Client: Here is the target, a type II toxin-antitoxin system PemK/MazF family toxin from Variovorax: MRDRLLDSLRVVLQTSVEIAACQIASIPPKGDDVAVLDIGRNRTVVVTLLANIAPTGVVHQGVLAHHRMIAAKHSRKKCLLVIPELELHKPSILTPRVVITNMDAALLRASLEHMVHH

And here is the starting design, a 76-residue minibinder: SEEERKRFISGQMLRALLRFFREGDDPDQIIRIAANEARHVGLPRDFADFLREYIPRVEDPDLIDILERLIRVLEA

Co-folded model of the target and the binder:
Amino acid sequence: MRDRLLDSLRVVLQTSVEIAACQIASIPPKGDDVAVLDIGRNRTVVVTLLANIAPTGVVHQGVLAHHRMIAAKHSRKKCLLVIPELELHKPSILTPRVVITNMDAALLRASLEHMVHH
Amino acid sequence: SEEERKRFISGQMLRALLRFFREGDDPDQIIRIAANEARHVGLPRDFADFLREYIPRVEDPDLIDILERLIRVLEA
Repeated sequence: MRDRLLDSLRVVLQTSVEIAACQIASIPPKGDDVAVLDIGRNRTVVVTLLANIAPTGVVHQGVLAHHRMIAAKHSRKKCLLVIPELELHKPSILTPRVVITNMDAALLRASLEHMVHH
Repeated sequence: SEEERKRFISGQMLRALLRFFREGDDPDQIIRIAANEARHVGLPRDFADFLREYIPRVEDPDLIDILERLIRVLEA
């Protein structure tokens, strides 16, 4: 799953003119973080794979608390949460700094476009 | 159950704290962020109790110090 998401990120970043400033800055070797993206103006997105989250339309308060802490560590840090089992037709904008998507390439692209421009 | 909810939230906050510690972040920043989040979700005392339960499993003295300091902040 981790490698599939990383491959999808590479394709989206190579093929999306709208996010040309977005680049993979680092690839953590292990764990839930799949990539750290540089999205310009000294801002970053941490892409996190949450594979064992139930496929509900509602994200648990604890998951939100966790990622609000991640986003709070640095004023320019954002979090993209990838929940493969979640059925979505558009990205879920939970907070200004936390976006939820699934593995669909179009949703991944839409999520990154939102995060780069907002 | 309400107890399961509180433990899950506390566990998720601890996961973030452990990540910050592993990455070498400033202890004062770690404590400030964790305390602010626990207050935001309305569970500062529950989180402090959770951390007391966790500390005996910790071997790193620097992490123990951070967690003990955080407990004092949460209970102030």

Where do they meet?

Consultant: Mainly along a target helix running from Q61 to K73, flanked by the K30 to D33 loop, strand residue L50, and loop residues A51 to I53 and H60. The binder's first helix lies along this site, and its second reaches target A65, R68, M69, A72 and K73. All structures and binding changes here come from a computer model judging predicted interfaces, with nothing measured.

Client: What happens in a trial of binder edits S10→M, Q12→L and D25→N?

Consultant: It ranks far higher than the start and becomes the parent, the design that further edits build on. In the first helix, Q12 rests on target G62. L12 also reaches target L50 and V63, and keeps the backbone hydrogen bond to H66. Position 10 has no steady contact either way, while N25, in a loop, stays against target K73 without the old salt bridge. Binder R15 also gains a hydrogen bond to the target's A51 backbone. Leucine filling a hydrophobic patch is a plausible cause, but no edit is tested alone.

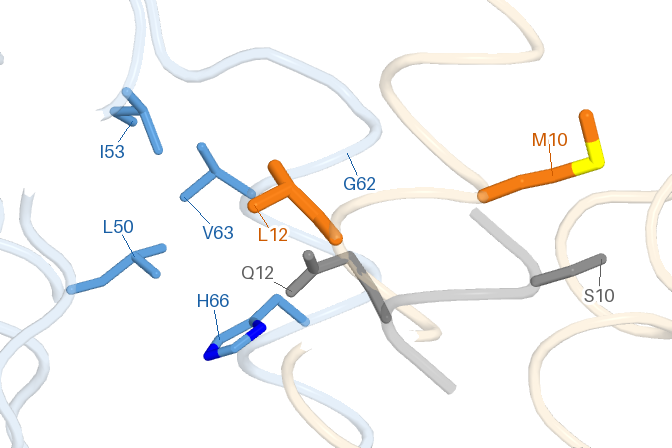
Binder edits Q12→L and S10→M near target L50, G62, V63 and H66, with old side chains gray, new ones orange and target residues blue. Dashes in these pictures mark polar contacts in a single prediction; only those that persist from model to model count as bonds in the text.

Client: How about F8→W, R19→M and E23→Y?

Consultant: That ranks far lower, with no reliable predicted placement. All lie in the first helix. In the parent, F8 touches target H60 and G62, R19 pairs with D33 and hydrogen-bonds to T48, and E23 pairs with K73. Losing those charges may hurt, as may tryptophan's bulk.

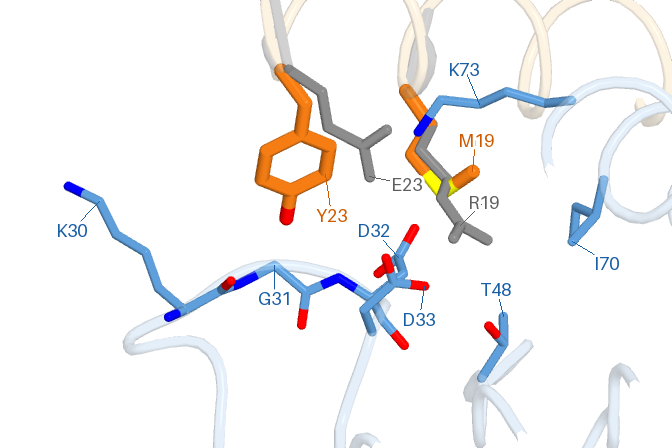
R19→M and E23→Y laid onto the parent's pose, near target D32, D33 and K73.

Client: And R19→Q alone?

Consultant: It also ranks far lower. Glutamine touches target G31 and hydrogen-bonds to the D32 backbone, but gives up arginine's links to D33, T48 and I70. Farther along, binder F8 moves from target H60 to V58 and V59, and L12 loses its bond to H66. This substitution seems to unsettle the whole helix.

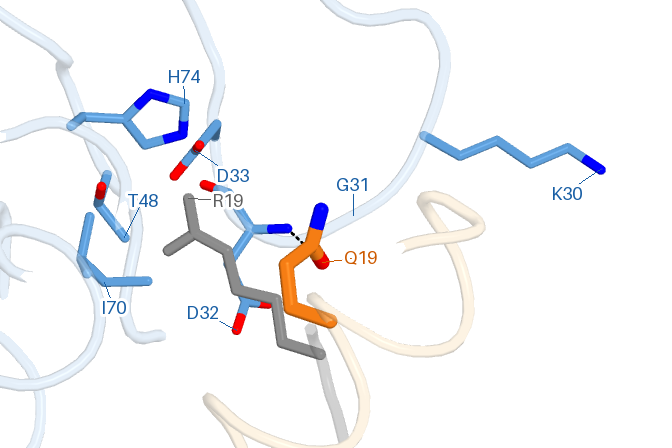
R19→Q beside target G31, D32, D33 and T48.

Client: What does R5→H do?

Consultant: The design ranks higher, making this the new parent. Near the start of the first helix, arginine hydrogen-bonds to target Q61. Histidine bonds to both H60 and Q61 and nestles against them, though binder F8 loses touch with G62. A compact polar ring probably fits here better than a long, flexible chain.

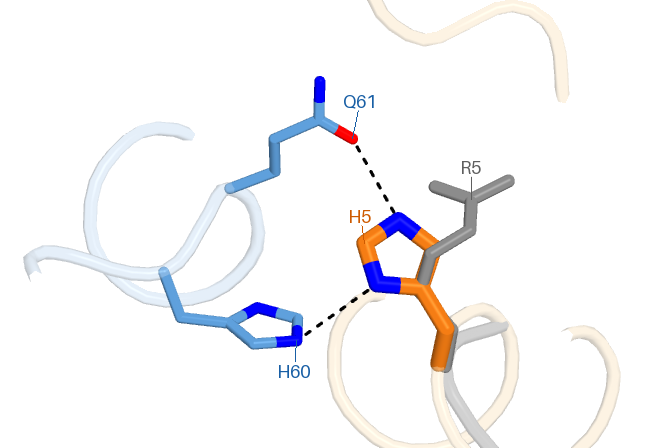
R5→H beside target H60 and Q61.

Client: Suppose we combine F8→Y, A16→Y and R19→K.

Consultant: The result ranks far lower, and the model cannot place it with confidence. In the parent, A16, midway along the first helix, sits against target H66 and M69, where tyrosine may not fit. The edits also alter F8's contact with H60 and R19's with the acidic loop, so the cause is uncertain.

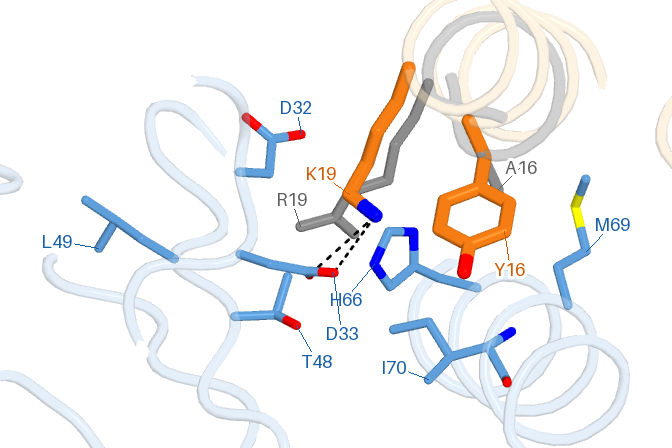
R19→K and A16→Y near target D33, H66 and M69.

Client: What about R15→S?

Consultant: This one ranks far lower. From the first helix, arginine reaches the backbone of target A51, whereas serine only grazes H66. Binder L12 also loses its contact with L50, and H5 no longer rests on H60. Serine is probably too short to secure this edge of the site.

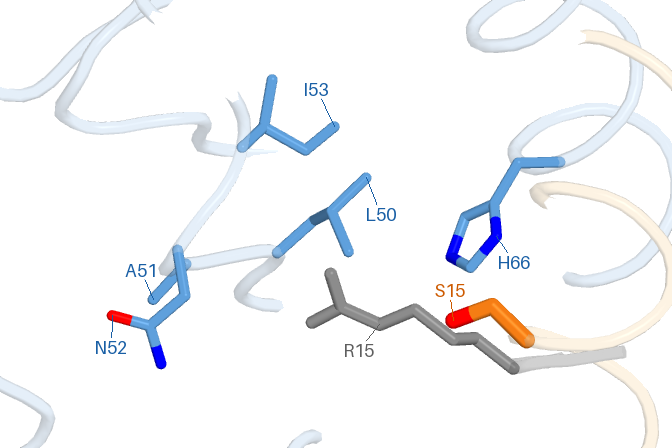
R15→S near target L50, A51 and H66.

Client: How do H5→T and A34→Y fare?

Consultant: Together they rank far lower, without a dependable pose. Threonine lacks the ring that lies against target H60 and Q61. A34, in the second helix, only brushes target M69, and tyrosine could crowd that space. Either might be responsible.

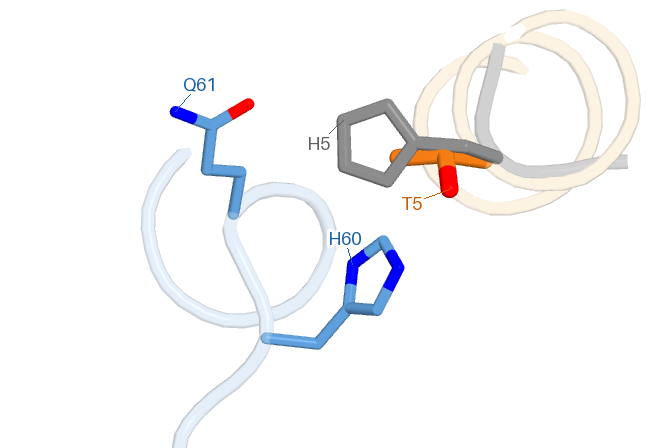
H5→T laid onto the parent's pose, beside target H60 and Q61.

Client: And F20→L?

Consultant: It ranks lower. Late in the first helix, phenylalanine spans target M69, I70 and K73, while leucine keeps only I70. Binder H5 also loses its bonds to H60 and Q61 and touches V58, as F8 picks up I53 and T56. The broad ring may help hold the helix in register.

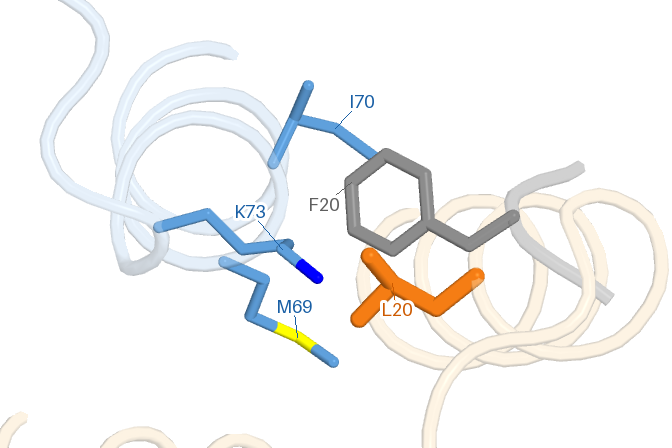
F20→L beside target M69, I70 and K73.

Client: What comes of H5→K, M13→I and E37→Q?

Consultant: They rank far lower, and no trustworthy arrangement emerges. Besides losing H5's ring, the first helix trades flexible M13, which lies on target A65 and M69, for a stiffer, branched residue. In the second helix, E37 contacts A65, R68 and M69, and neutral glutamine cannot keep its salt bridge with R68. These effects cannot be separated.

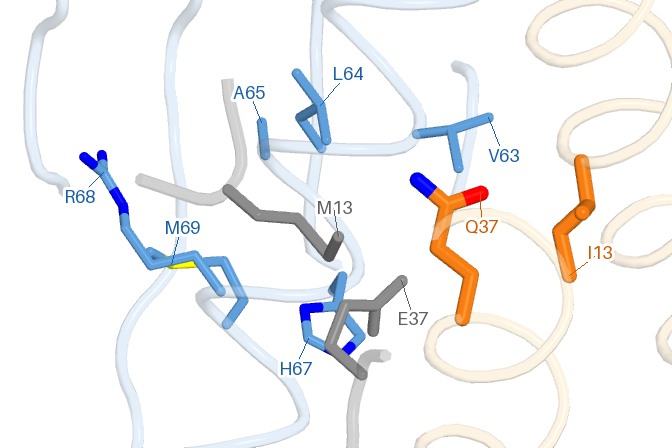
E37→Q and M13→I near target A65, R68 and M69.

Client: Take R19→L, E23→M and E37→F.

Consultant: That variant ranks far lower, with its position on the target unresolved. The parent's residues pair with target D33, K73 and R68 respectively. Hydrophobic replacements may leave those charges covered but without partners.

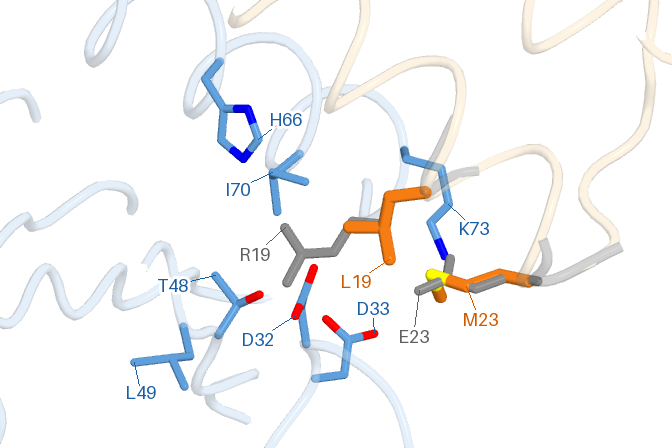
R19→L and E23→M laid onto the parent's pose, near target D33, I70 and K73.

Client: How about L17→F, R19→K and E23→P?

Consultant: Those rank lower. Position 17, in the first helix, only skims target M69 with either residue. K19 keeps the D33 salt bridge and bonds to H66, but loses D32, T48 and I70. P23 drops the K73 salt bridge, and proline may distort the helix. Binder H5 also loses its bonds to H60 and Q61. Preserving the D33 pairing is not enough here.

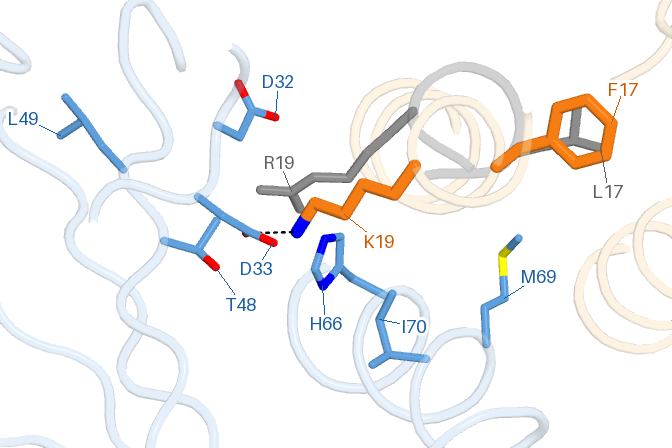
R19→K and L17→F near target D33, H66 and M69.

Client: What is the outcome for F8→N, F20→W and E23→Q?

Consultant: The combination ranks far lower. N8 leaves target H60 and bonds to the A54 backbone. W20 bonds to the M69 backbone and touches K73, but loses I70, and Q23 has no lasting contact. Binder H5 also leaves H60, and L12 loses its H66 bond. The new hydrogen bonds apparently cannot repay the lost packing and charge pairing.

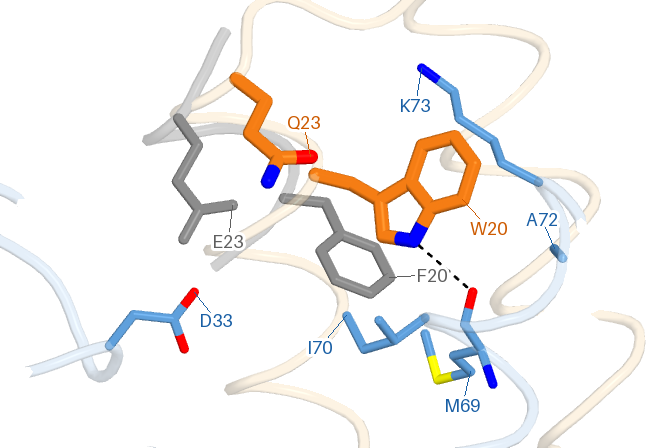
F20→W and E23→Q near target M69, I70 and K73.

Client: And F8→L with R19→N?

Consultant: The pair ranks higher and is carried forward as the parent. L8 still rests on target H60. N19 lies against D32 and bonds to its backbone, giving up D33, T48 and I70, while binder R22 gains a salt bridge with D32. H5 loses its hold on H60. R22 may make up for the missing arginine, but neither edit is isolated. Glutamine at 19 makes a similar backbone bond and ranks far lower, so that bond alone cannot explain the gain.

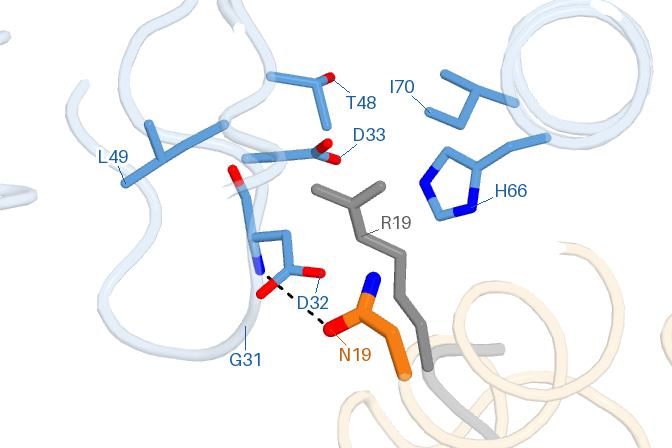
R19→N near target G31, D32 and D33.

Client: What does A16→I do?

Consultant: It ranks far lower, leaving no convincing pose. Alanine fits against target H66 and M69, and branched isoleucine probably pushes the helices apart. This single edit suggests a tight space, consistent with the earlier trial containing tyrosine there.

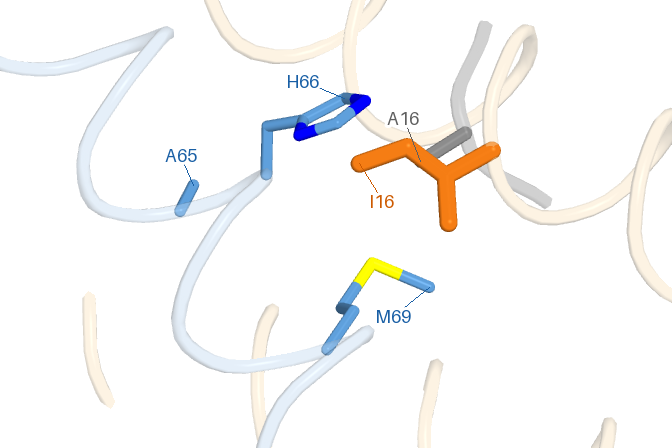
A16→I beside target A65, H66 and M69.

Client: What about R15→E, L17→I and E37→V?

Consultant: The design ranks far lower and cannot be placed reliably. Glutamate cannot donate R15's hydrogen bond to the target A51 backbone, and valine cannot pair with R68. L17 has only a glancing contact with M69, so the other edits are likelier causes.

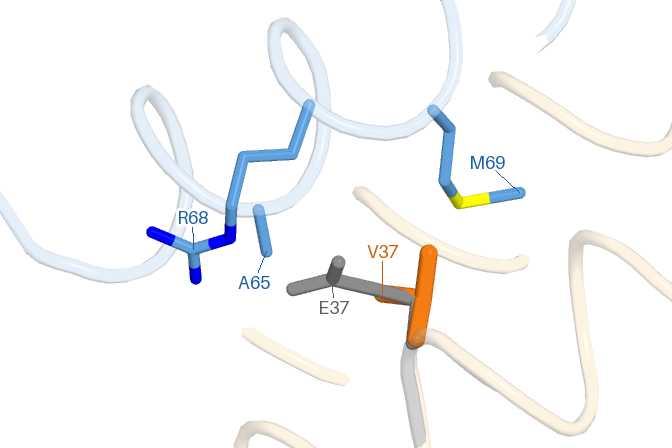
E37→V laid onto the parent's pose, beside target A65, R68 and M69.

Client: How do I9→V, E23→L and E37→R turn out?

Consultant: They rank far lower, with the binding arrangement uncertain. Valine shortens a first-helix side chain that rests on target Q61 and G62. Leucine removes the charge that pairs with K73, and arginine puts a positive charge by R68. Repulsion is plausible, though not tested separately.

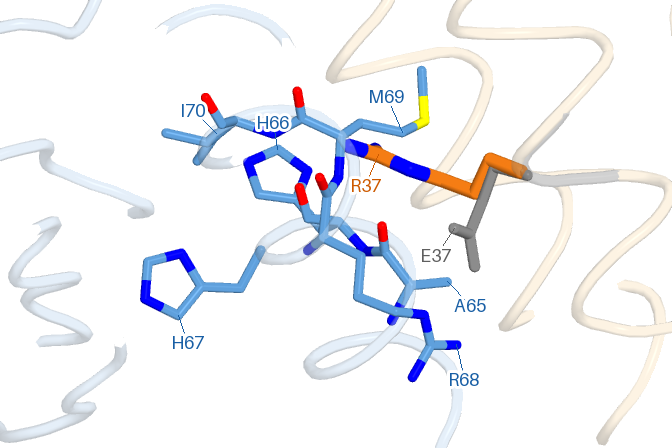
E37→R laid onto the parent's pose, near target A65, R68 and M69.

Client: And L12→F, R15→W and H40→D?

Consultant: This set ranks far lower, yielding no credible pose. Phenylalanine may overfill leucine's place among target L50, G62 and V63, and tryptophan is unlikely to reproduce arginine's bond to A51. H40, in the second helix, lies against target R68. Aspartate could pair with that charge, but any benefit is hidden in this combination.

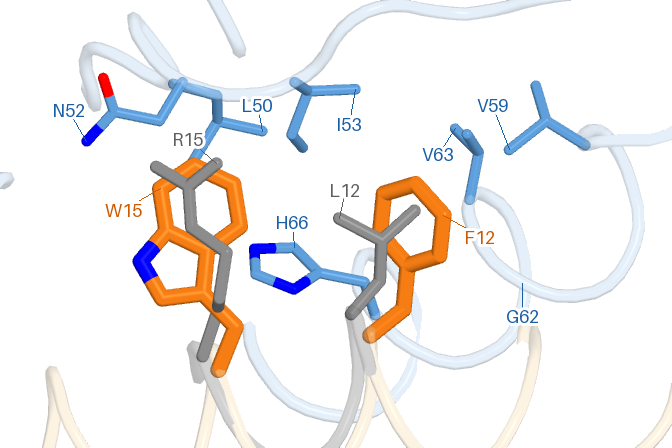
L12→F and R15→W near target L50, I53, V63 and H66.

Client: Which design is best overall?

Consultant: The one carrying R5→H, F8→L, S10→M, Q12→L, R19→N and D25→N. It ranks far higher than the start, with a confidently predicted interface. Its sequence is: SEEEHKRLIMGLMLRALLNFFREGNDPDQIIRIAANEARHVGLPRDFADFLREYIPRVEDPDLIDILERLIRVLEA

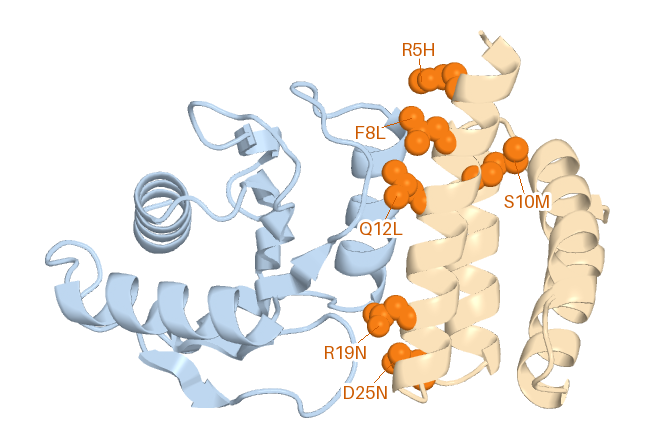
The whole final complex, with the target pale blue, the binder pale orange and side chains that differ from the start as orange spheres.

Client: So what does this target want from a binder?

Consultant: The predictions favor a closely fitted hydrophobic face along the target helix: binder L8 at H60, I9 at Q61 and G62, L12 at L50 and V63, and M13, a small A16, an aromatic F20 and I33 around M69. At the edges, they favor histidine at 5 by target Q61 and a long hydrogen-bond donor, R15, reaching the A51 backbone. The best design also pairs binder R22, E23 and E37 with target D32, K73 and R68, and has N19, introduced with L8, against D32.

Single edits argue against isoleucine at 16, serine at 15, leucine at 20 and glutamine at 19. Removing the acids at 23 or 37, or adding bulk at 8 or 12, also looks unfavorable, though that evidence comes only from combined edits.